# Minibinder variants against a bacterial CheW-like domain

The starting design was a 77-residue, three-helix minibinder that lay with its second and third helices against the target, a bacterial CheW-like domain-containing protein.

Target sequence: MSQILPLIKRIAQNVRDKGGDGRVEKFFIFKLSRKAFAVPAVDVAEVSMPVSLIDIPQHSDFIMGVVNIRGIVIPVINLRSRIGLDADYQSDESSRLLLFSFKAGTYVAMMADDIEYRLREGVVEASGDNSAEERSFRMAVIDNAKYPVLMVDVWLEKNELEILQNVVESF

Starting design: PTREEMKEMLRELQEAFEELMQEVRENGGSATLEQLLYMYLAAEKMGKLISELLGGEISPNAVYDAYVEQFKAAASQ

Predicted complex (target, then binder):
């Protein structure tokens, strides 16, 4: 008889409660098109296989549709063109749906072309103009490589956040 | 910790990791943040234990990567 689940939950809680190391952060690495991005691990709520999108009758061009995850309606967005990538998304066997939580009770999702299931550790570089992108990304140094940090709320305007909330409320 | 304690801890973690993978398979390959963090912590600790038990012949990261690949396969069902 195994009581391993409670032990593992305590270990997971310790990672969430581990504050005070203000330099080292934890990330997941995912791909949009062929470019790798880091996302703070705490911003990821769930990773799942792609599901069919529910089309909506009117939307901004960054909205792909919505999904229903266990009774919760979540908008699916496409940020590829905003960050300088080809907007076309083609699902394949490596594709995953990433659910992001960037506010209490607010979720958005993206269709990623791939995700590493490995939790990575890195240090975010100081703010400045040290990105090669037209818009500046904060960069995370992970195992001596640099990854642009994608924070969804940085790439959405205030009015676009309201649009997403209205889409969710219309269901 | 003694060598026997490390072996027992490893056995427990391996069982828990297998249970996690089965939970993810049964949920259509979906993994929540809690399950992803659990996978990371369990795989990291197993990697350190196996490396120590083998006298450092295999790096902890090599073992960790192997467990992550197993989890990814389970999440792809």
């Amino acid at each position: 008889m195994s009581q391993i689940l409670p032990l593992i939950k305590r270990i997971a809680q310790n990672v969430r409660d581990k504050g005070g190391d203000g330099r080292v952060e934890k990330f997941f690495i995912f791909k949009l098109s062929r470019k790798a991005f880091a996302v703070p691990a705490v911003d990821v709520a769930e990773v799942s296989m792609p599901v069919s999108l529910i089309d909506i009758p009117q939307h901004s061009d960054f909205i792909m549709g919505v999904v229903n995850i266990r009774g919760i309606v979540i908008p699916v967005i496409n940020l590829r063109s905003r960050i300088g990538l080809d907007a076309d998304y083609q699902s394949d066997e490596s594709s995953r749906l990433l659910l992001f939580s960037f506010k209490a009770g607010t979720y958005v999702a993206m269709m990623a072309d791939d995700i590493e299931y490995r939790l990575r550790e890195g240090v975010v570089e100081a703010s400045g103009d040290n990105s090669a992108e037209e818009r500046s990304f904060r960069m995370a140094v992970i195992d001596n490589a640099k990854y642009p940090v994608l924070m969804v709320d940085v790439w959405l305007e205030k009015n676009e956040l309201e649009i997403l909330q209205n889409v969710v409320e219309s269901f | 910790p003694t060598r026997e304690e490390m072996k027992e801890m490893l056995r427990e973690l391996q069982e828990a990791f297998e249970e996690l993978m089965q939970e993810v398979r049964e949920n259509g390959g979906s993994a929540t943040l809690e399950q992803l963090l659990y996978m990371y912590l369990a795989a990291e600790k197993m990697g350190k234990l196996i490396s120590e038990l083998l006298g450092g012949e295999i790096s902890p990261n090599a073992v960790y990567d192997a467990y992550v690949e197993q989890f990814k396969a389970a999440a792809s069902q």

The binder's A31 and L33 formed backbone hydrogen bonds with target strand residues V47 and A45. Helix 2 laid hydrophobic side chains against target I8, I11, V15, F28, Y117 and L119. Helix 3 also covered target Y117 and made salt bridges to target D114 and R118.

Every structure and binding outcome here was computed, not measured. Residues belong to the binder unless marked as the target's.

## Round 1: K45Y

K45, in helix 2, had no consistent partner on the target. With K45Y, the binder's predicted hold was neither appreciably tighter nor looser, and the starting design remained the current lead. The tyrosine found no partner either, which may explain the tie, although K72 lost its salt bridge to target D114.

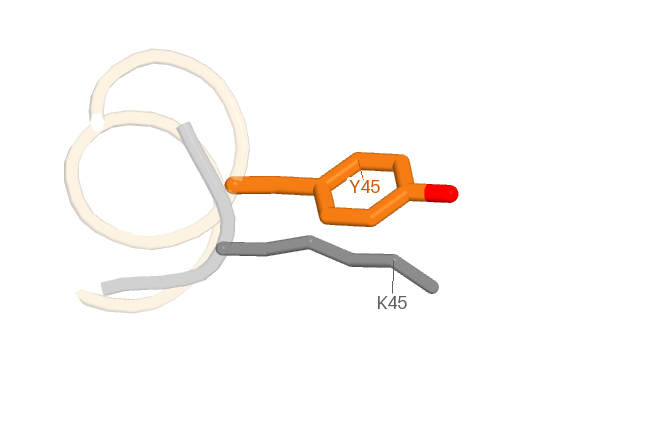
K45Y, with the old side chain gray and the new one orange; target residues, blue in other close-ups, are too distant to appear. Only one of the repeated predictions is pictured each time, with dashes for its possible hydrogen bonds; some don't hold up in repeat predictions, and the text doesn't count them.

## Round 2: E12T and L36Q

E12 in helix 1 made no lasting contact, whereas L36 in helix 2 nestled against target F28, V47 and Y117. According to the structural model, the pair greatly decreased binding, and it was dropped. The variant could not be placed reliably. A polar amide in that hydrophobic patch is the likelier cause, though neither mutation was tested alone.

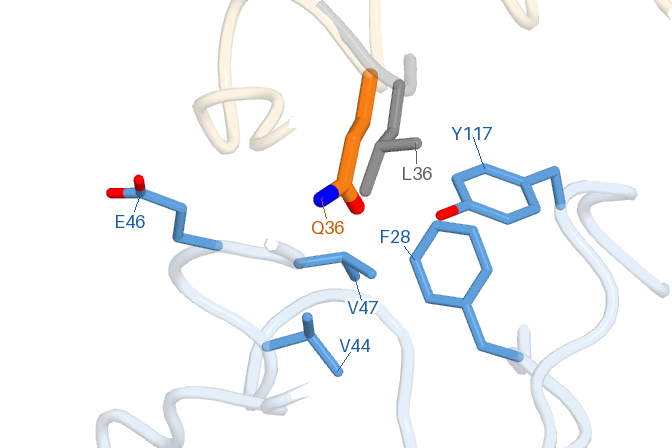
L36Q, laid onto the earlier pose, with target F28, V47 and Y117.

## Round 3: E12F and E34D

E12 had no regular partner, and E34 in helix 2 only grazed target K9 and R16. The predicted effect on binding, judged against the current lead, was an improvement, and both mutations were kept. F12 met target I4 and L7, while D34 touched target A12 and formed a salt bridge with target R16. Added hydrophobic contact, a better-placed carboxylate or both could be responsible.

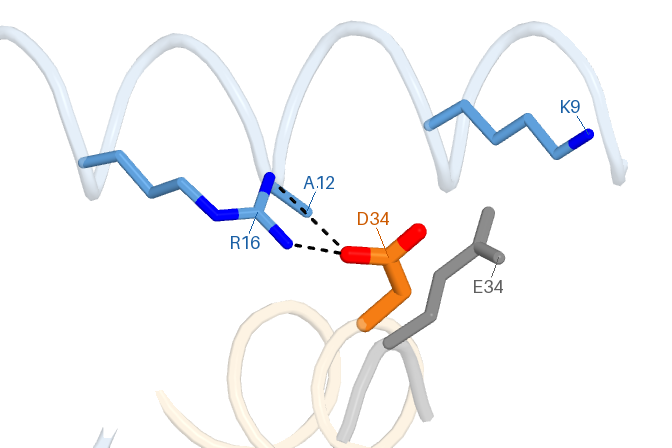
E34D with target K9, A12 and R16.

## Round 4: L33A

L33 in helix 2 rested on target F28 and A41, its backbone bonded to target A45. The computed effect of L33A was strongly unfavorable, so leucine stayed. No dependable binding arrangement emerged. Alanine can make the same backbone bond, which suggests that the leucine's hydrophobic bulk mattered.

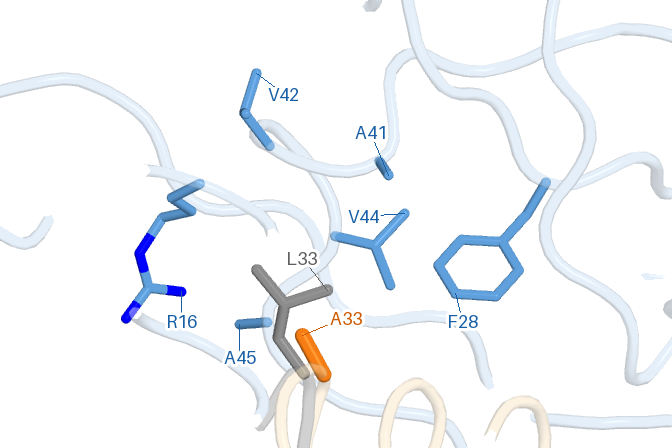
L33A with target F28, A41, V42 and A45.

## Round 5: Y64M

Y64 in helix 3 lay against target R118. Modelling indicated improved binding for Y64M, which joined the current lead. M64 made no persistent contact, but Y40 now reached target R118. Removing the ring may have let neighboring side chains settle better.

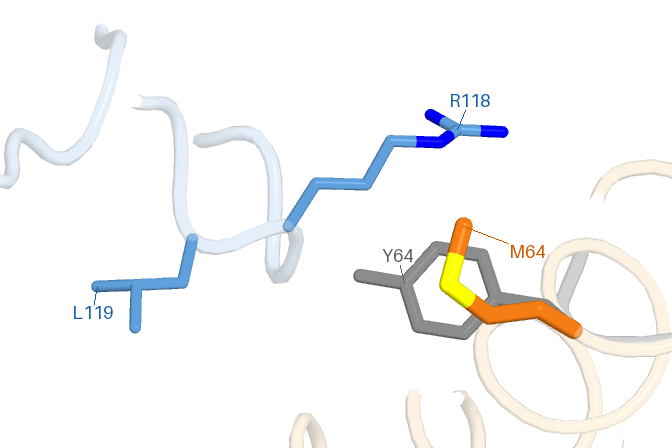
Y64M with target R118 and L119.

## Round 6: L41A and N61D

L41 in helix 2 contacted target I11 and V15, while N61 in helix 3 had no stable partner. The variant was expected to bind much more tightly than the current lead, and replaced it. A41 only brushed those target residues, D61 remained unpaired, and M64 gained contact with target R118. Reduced crowding or longer-range attraction to that arginine might have helped, but the contacts alone do not explain so large a gain.

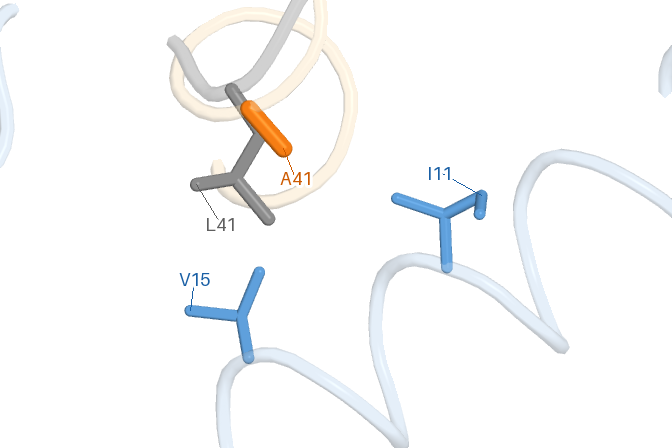
L41A with target I11 and V15.

## Round 7: D34E and K72Y

D34 touched target A12 and paired with target R16, while K72 in helix 3 bridged to target D114 and lay along target Y117. With both mutated, the predicted hold was far looser, and the pair was rejected. The binder's placement became uncertain. Tyrosine cannot replace lysine's charge, and glutamate may be too long, but their effects were not separated.

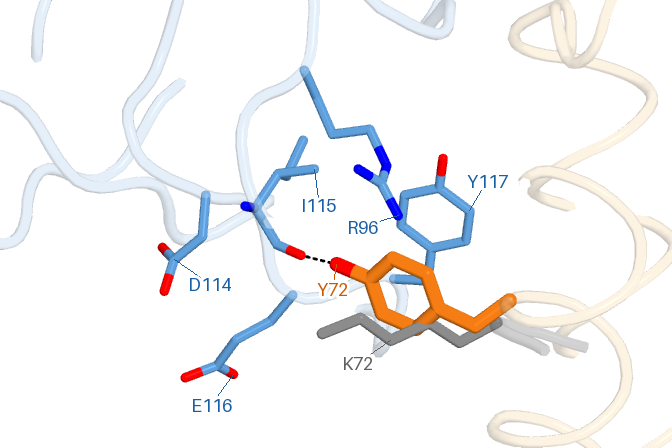
K72Y with target R96, D114 and Y117.

## Round 8: D34E and L37I

D34 engaged target A12 and R16, and L37 in helix 2 sat among target A12, V15, R16 and L119. In the model, these mutations sharply decreased binding, and neither was kept. E34 retained the salt bridge but left target A12, while I37 exchanged target R16 and L119 for target I11. Helix 1 contacts also shifted, suggesting that the longer acid or the β-branched isoleucine disturbed the binder's seating.

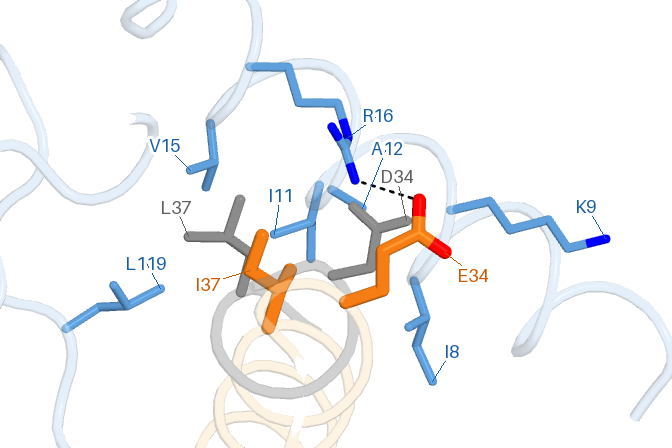
L37I and D34E with target I11, A12, V15, R16 and L119.

## Round 9: A75W

A75, late in helix 3, touched target Y117. Against the current lead, the computed effect of A75W was a large reduction in binding, so alanine stayed. The tryptophan reached target V47, S48, M49, R96 and Y117, but S76 lost its hydrogen bond to target R96. Despite its wider contacts, the ring probably crowded this edge of the interface.

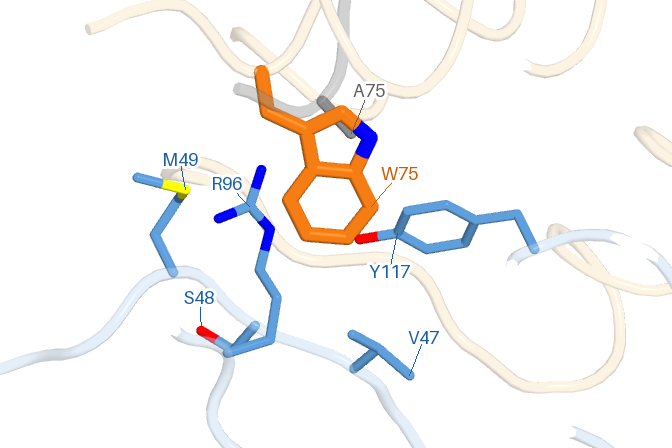
A75W with target V47, S48, M49, R96 and Y117.

## Round 10: M64Q and F71W

In helix 3, M64 leaned on target R118 and F71 on target Y117. The pair's predicted effect was highly unfavorable, and it was discarded. Q64 scarcely reached the arginine, while W71 still met the tyrosine. Lost nonpolar contact or an oversized ring may have contributed, though the contacts changed little for such a loss.

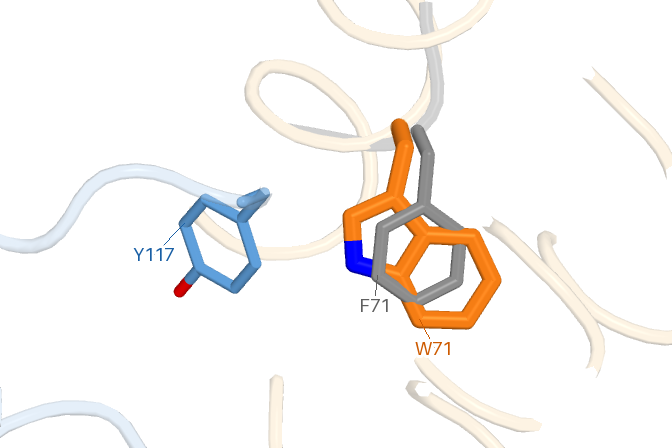
F71W with target Y117.

## Round 11: D65H and F71M

D65 in helix 3 formed a salt bridge with target R118, and F71 contacted target Y117. Modelling gave severely impaired binding, leaving the current lead in place. No trustworthy complex was obtained. Losing the negative charge, the aromatic contact or both could account for this.

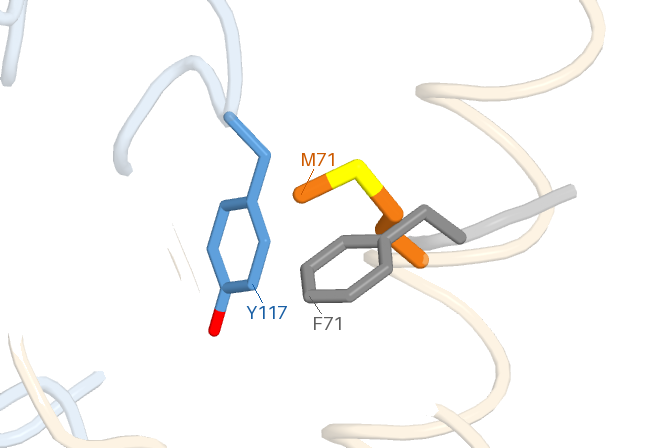
F71M with target Y117.

## Round 12: G29S and L33D

Loop residue G29 skimmed target V47, S48 and M49, while L33 engaged target F28, A41 and A45. One would expect this variant to bind far more weakly than the current lead, and it was set aside. Its position on the target was unresolved. As with L33A, losing leucine's hydrophobic bulk is a plausible cause, here compounded by a charge, although G29S may have contributed.

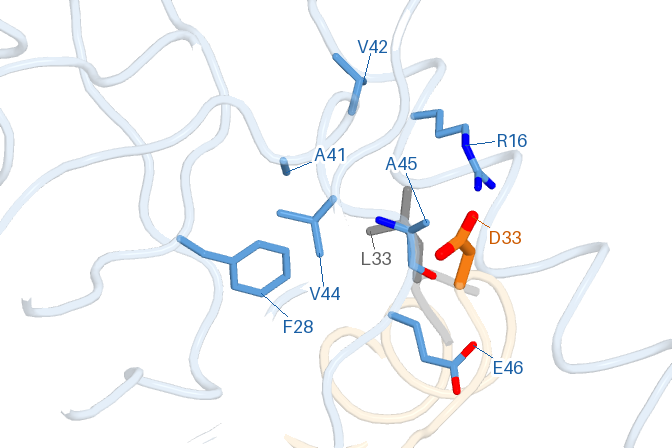
L33D, laid onto the earlier pose, with target F28, A41 and A45.

## Round 13: Y40N

Y40 in helix 2 rested against target L119. With Y40N the predicted hold was tighter, and the mutation was carried forward. N40 hydrogen-bonded to the backbone of target Y117 and L119 and contacted target R118 and L119. K72 gained a bond to the backbone of target I115, though it also approached the like-charged target R96. The small amide probably suited the loop's backbone polar groups better than the ring had.

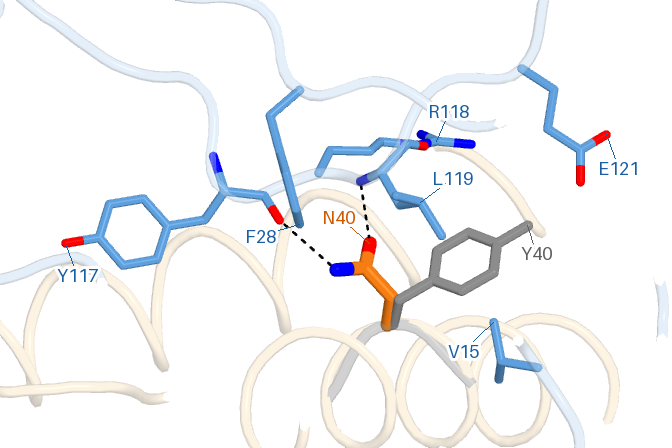
Y40N with target Y117, R118 and L119.

## Round 14: E19K and L20F

In helix 1, E19 contacted target I4, and L20 lightly touched target I4 and I8. According to the model, the pair left binding essentially unaffected, and it was not adopted. K19 kept its contact and F20 engaged both isoleucines, but V68 left target Y117 and K72 lost its bridge to target D114. Gains and losses may have cancelled.

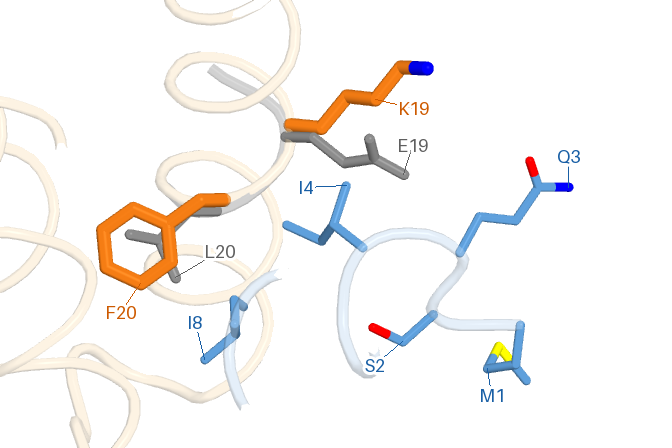
L20F and E19K with target S2, I4 and I8.

## Round 15: K45Y

K45 still lacked a regular partner in the current lead. The predicted effect of K45Y in this background was roughly neutral, so lysine stayed. This time Y45 reached target L7 and I11, while F12, L33 and D34 lost contact with target L7, A41 and A12, respectively. The ring seems to have redistributed contacts without improving the fit.

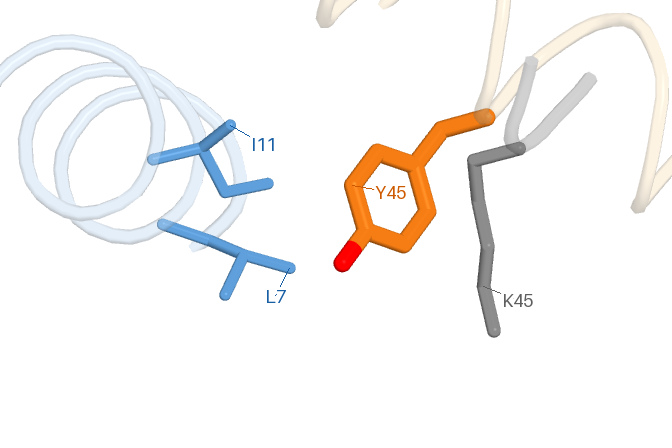
K45Y with target L7 and I11.

## Round 16: F12E and N27A

F12 lay against target L7, and N27, also in helix 1, grazed target R70. The computed effect was close to null, and the current lead stood. Neither new residue held a target contact. That glutamate could return at position 12 hints that E34D mattered more in round 3, although N27A and the changed background blur the comparison.

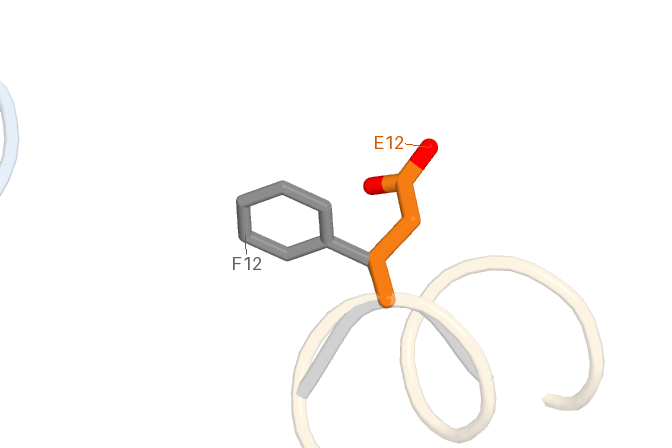
F12E, with the old binder laid onto the new pose and no target residue near enough to draw.

## Round 17: A31V

Loop residue A31 shared a backbone hydrogen bond with target V47. Modelling showed practically unaltered binding for A31V, which was not kept. V31 preserved the bond, although L36 lost touch with target V47. The swap was probably tolerated because this position works through its main chain.

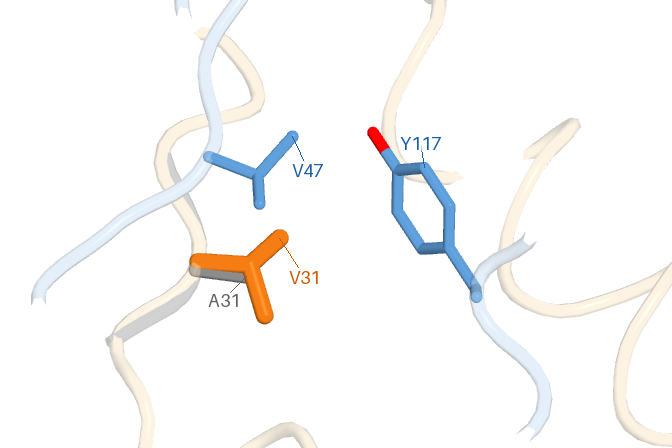
A31V with target V47 and Y117.

## Round 18: M39Q and F71L

M39 in helix 2 and F71 both pressed against target Y117. The variant was expected to bind about as tightly as the current lead, which was retained. Q39 hydrogen-bonded to that tyrosine's backbone, while L71 hardly reached the residue. The new bond may have offset the weaker contact at position 71.

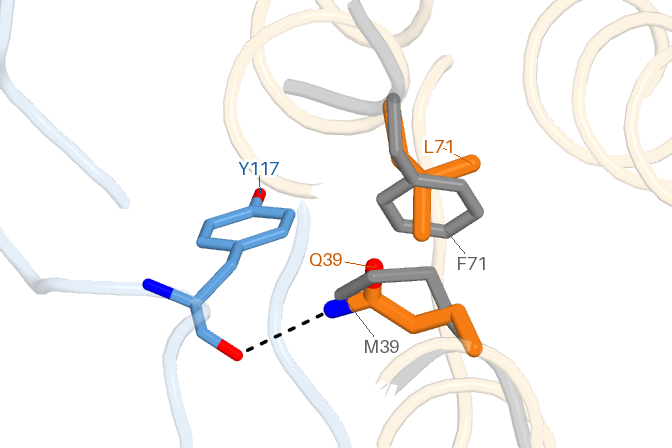
M39Q and F71L with target Y117.

## The best design

The best design came from round 13 and carried E12F, E34D, Y40N, L41A, N61D and Y64M.

Final sequence: PTREEMKEMLRFLQEAFEELMQEVRENGGSATLDQLLYMNAAAEKMGKLISELLGGEISPDAVMDAYVEQFKAAASQ

It was predicted to bind far better than the start. In its confidently modelled interface, D61 joined D65 in forming salt bridges to target R118.

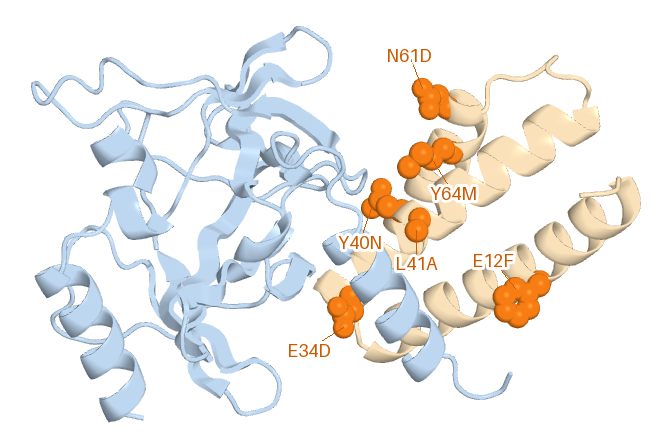
The final complex, with the target pale blue, the binder pale orange and side chains that differ from the start as orange spheres.

## What this target wants from a binder

The predictions favor leucines at binder positions 33, 36 and 37, covering target F28, V47, V15 and L119, beside backbone pairing from positions 31 and 33 to the target strand. At the target's Y117–L119 loop, they favor asparagine at 40 for backbone hydrogen bonds and methionine over tyrosine at 64. The best design also matched charges, with D34 facing target R16, D61 and D65 facing target R118, and K72 facing target D114, although these positions were only mutated alongside others.

Small residues were favored at 75 and, less certainly, at 41. The predictions argue against shrinking L33 or placing tryptophan at 75. On the evidence of paired mutations, they also discourage polar residues at 33 or 36, lengthening D34, and removing the charge at 65 or 72. Extra aromatic contact from positions 20 or 45 to the target's N-terminal region brought no clear predicted gain.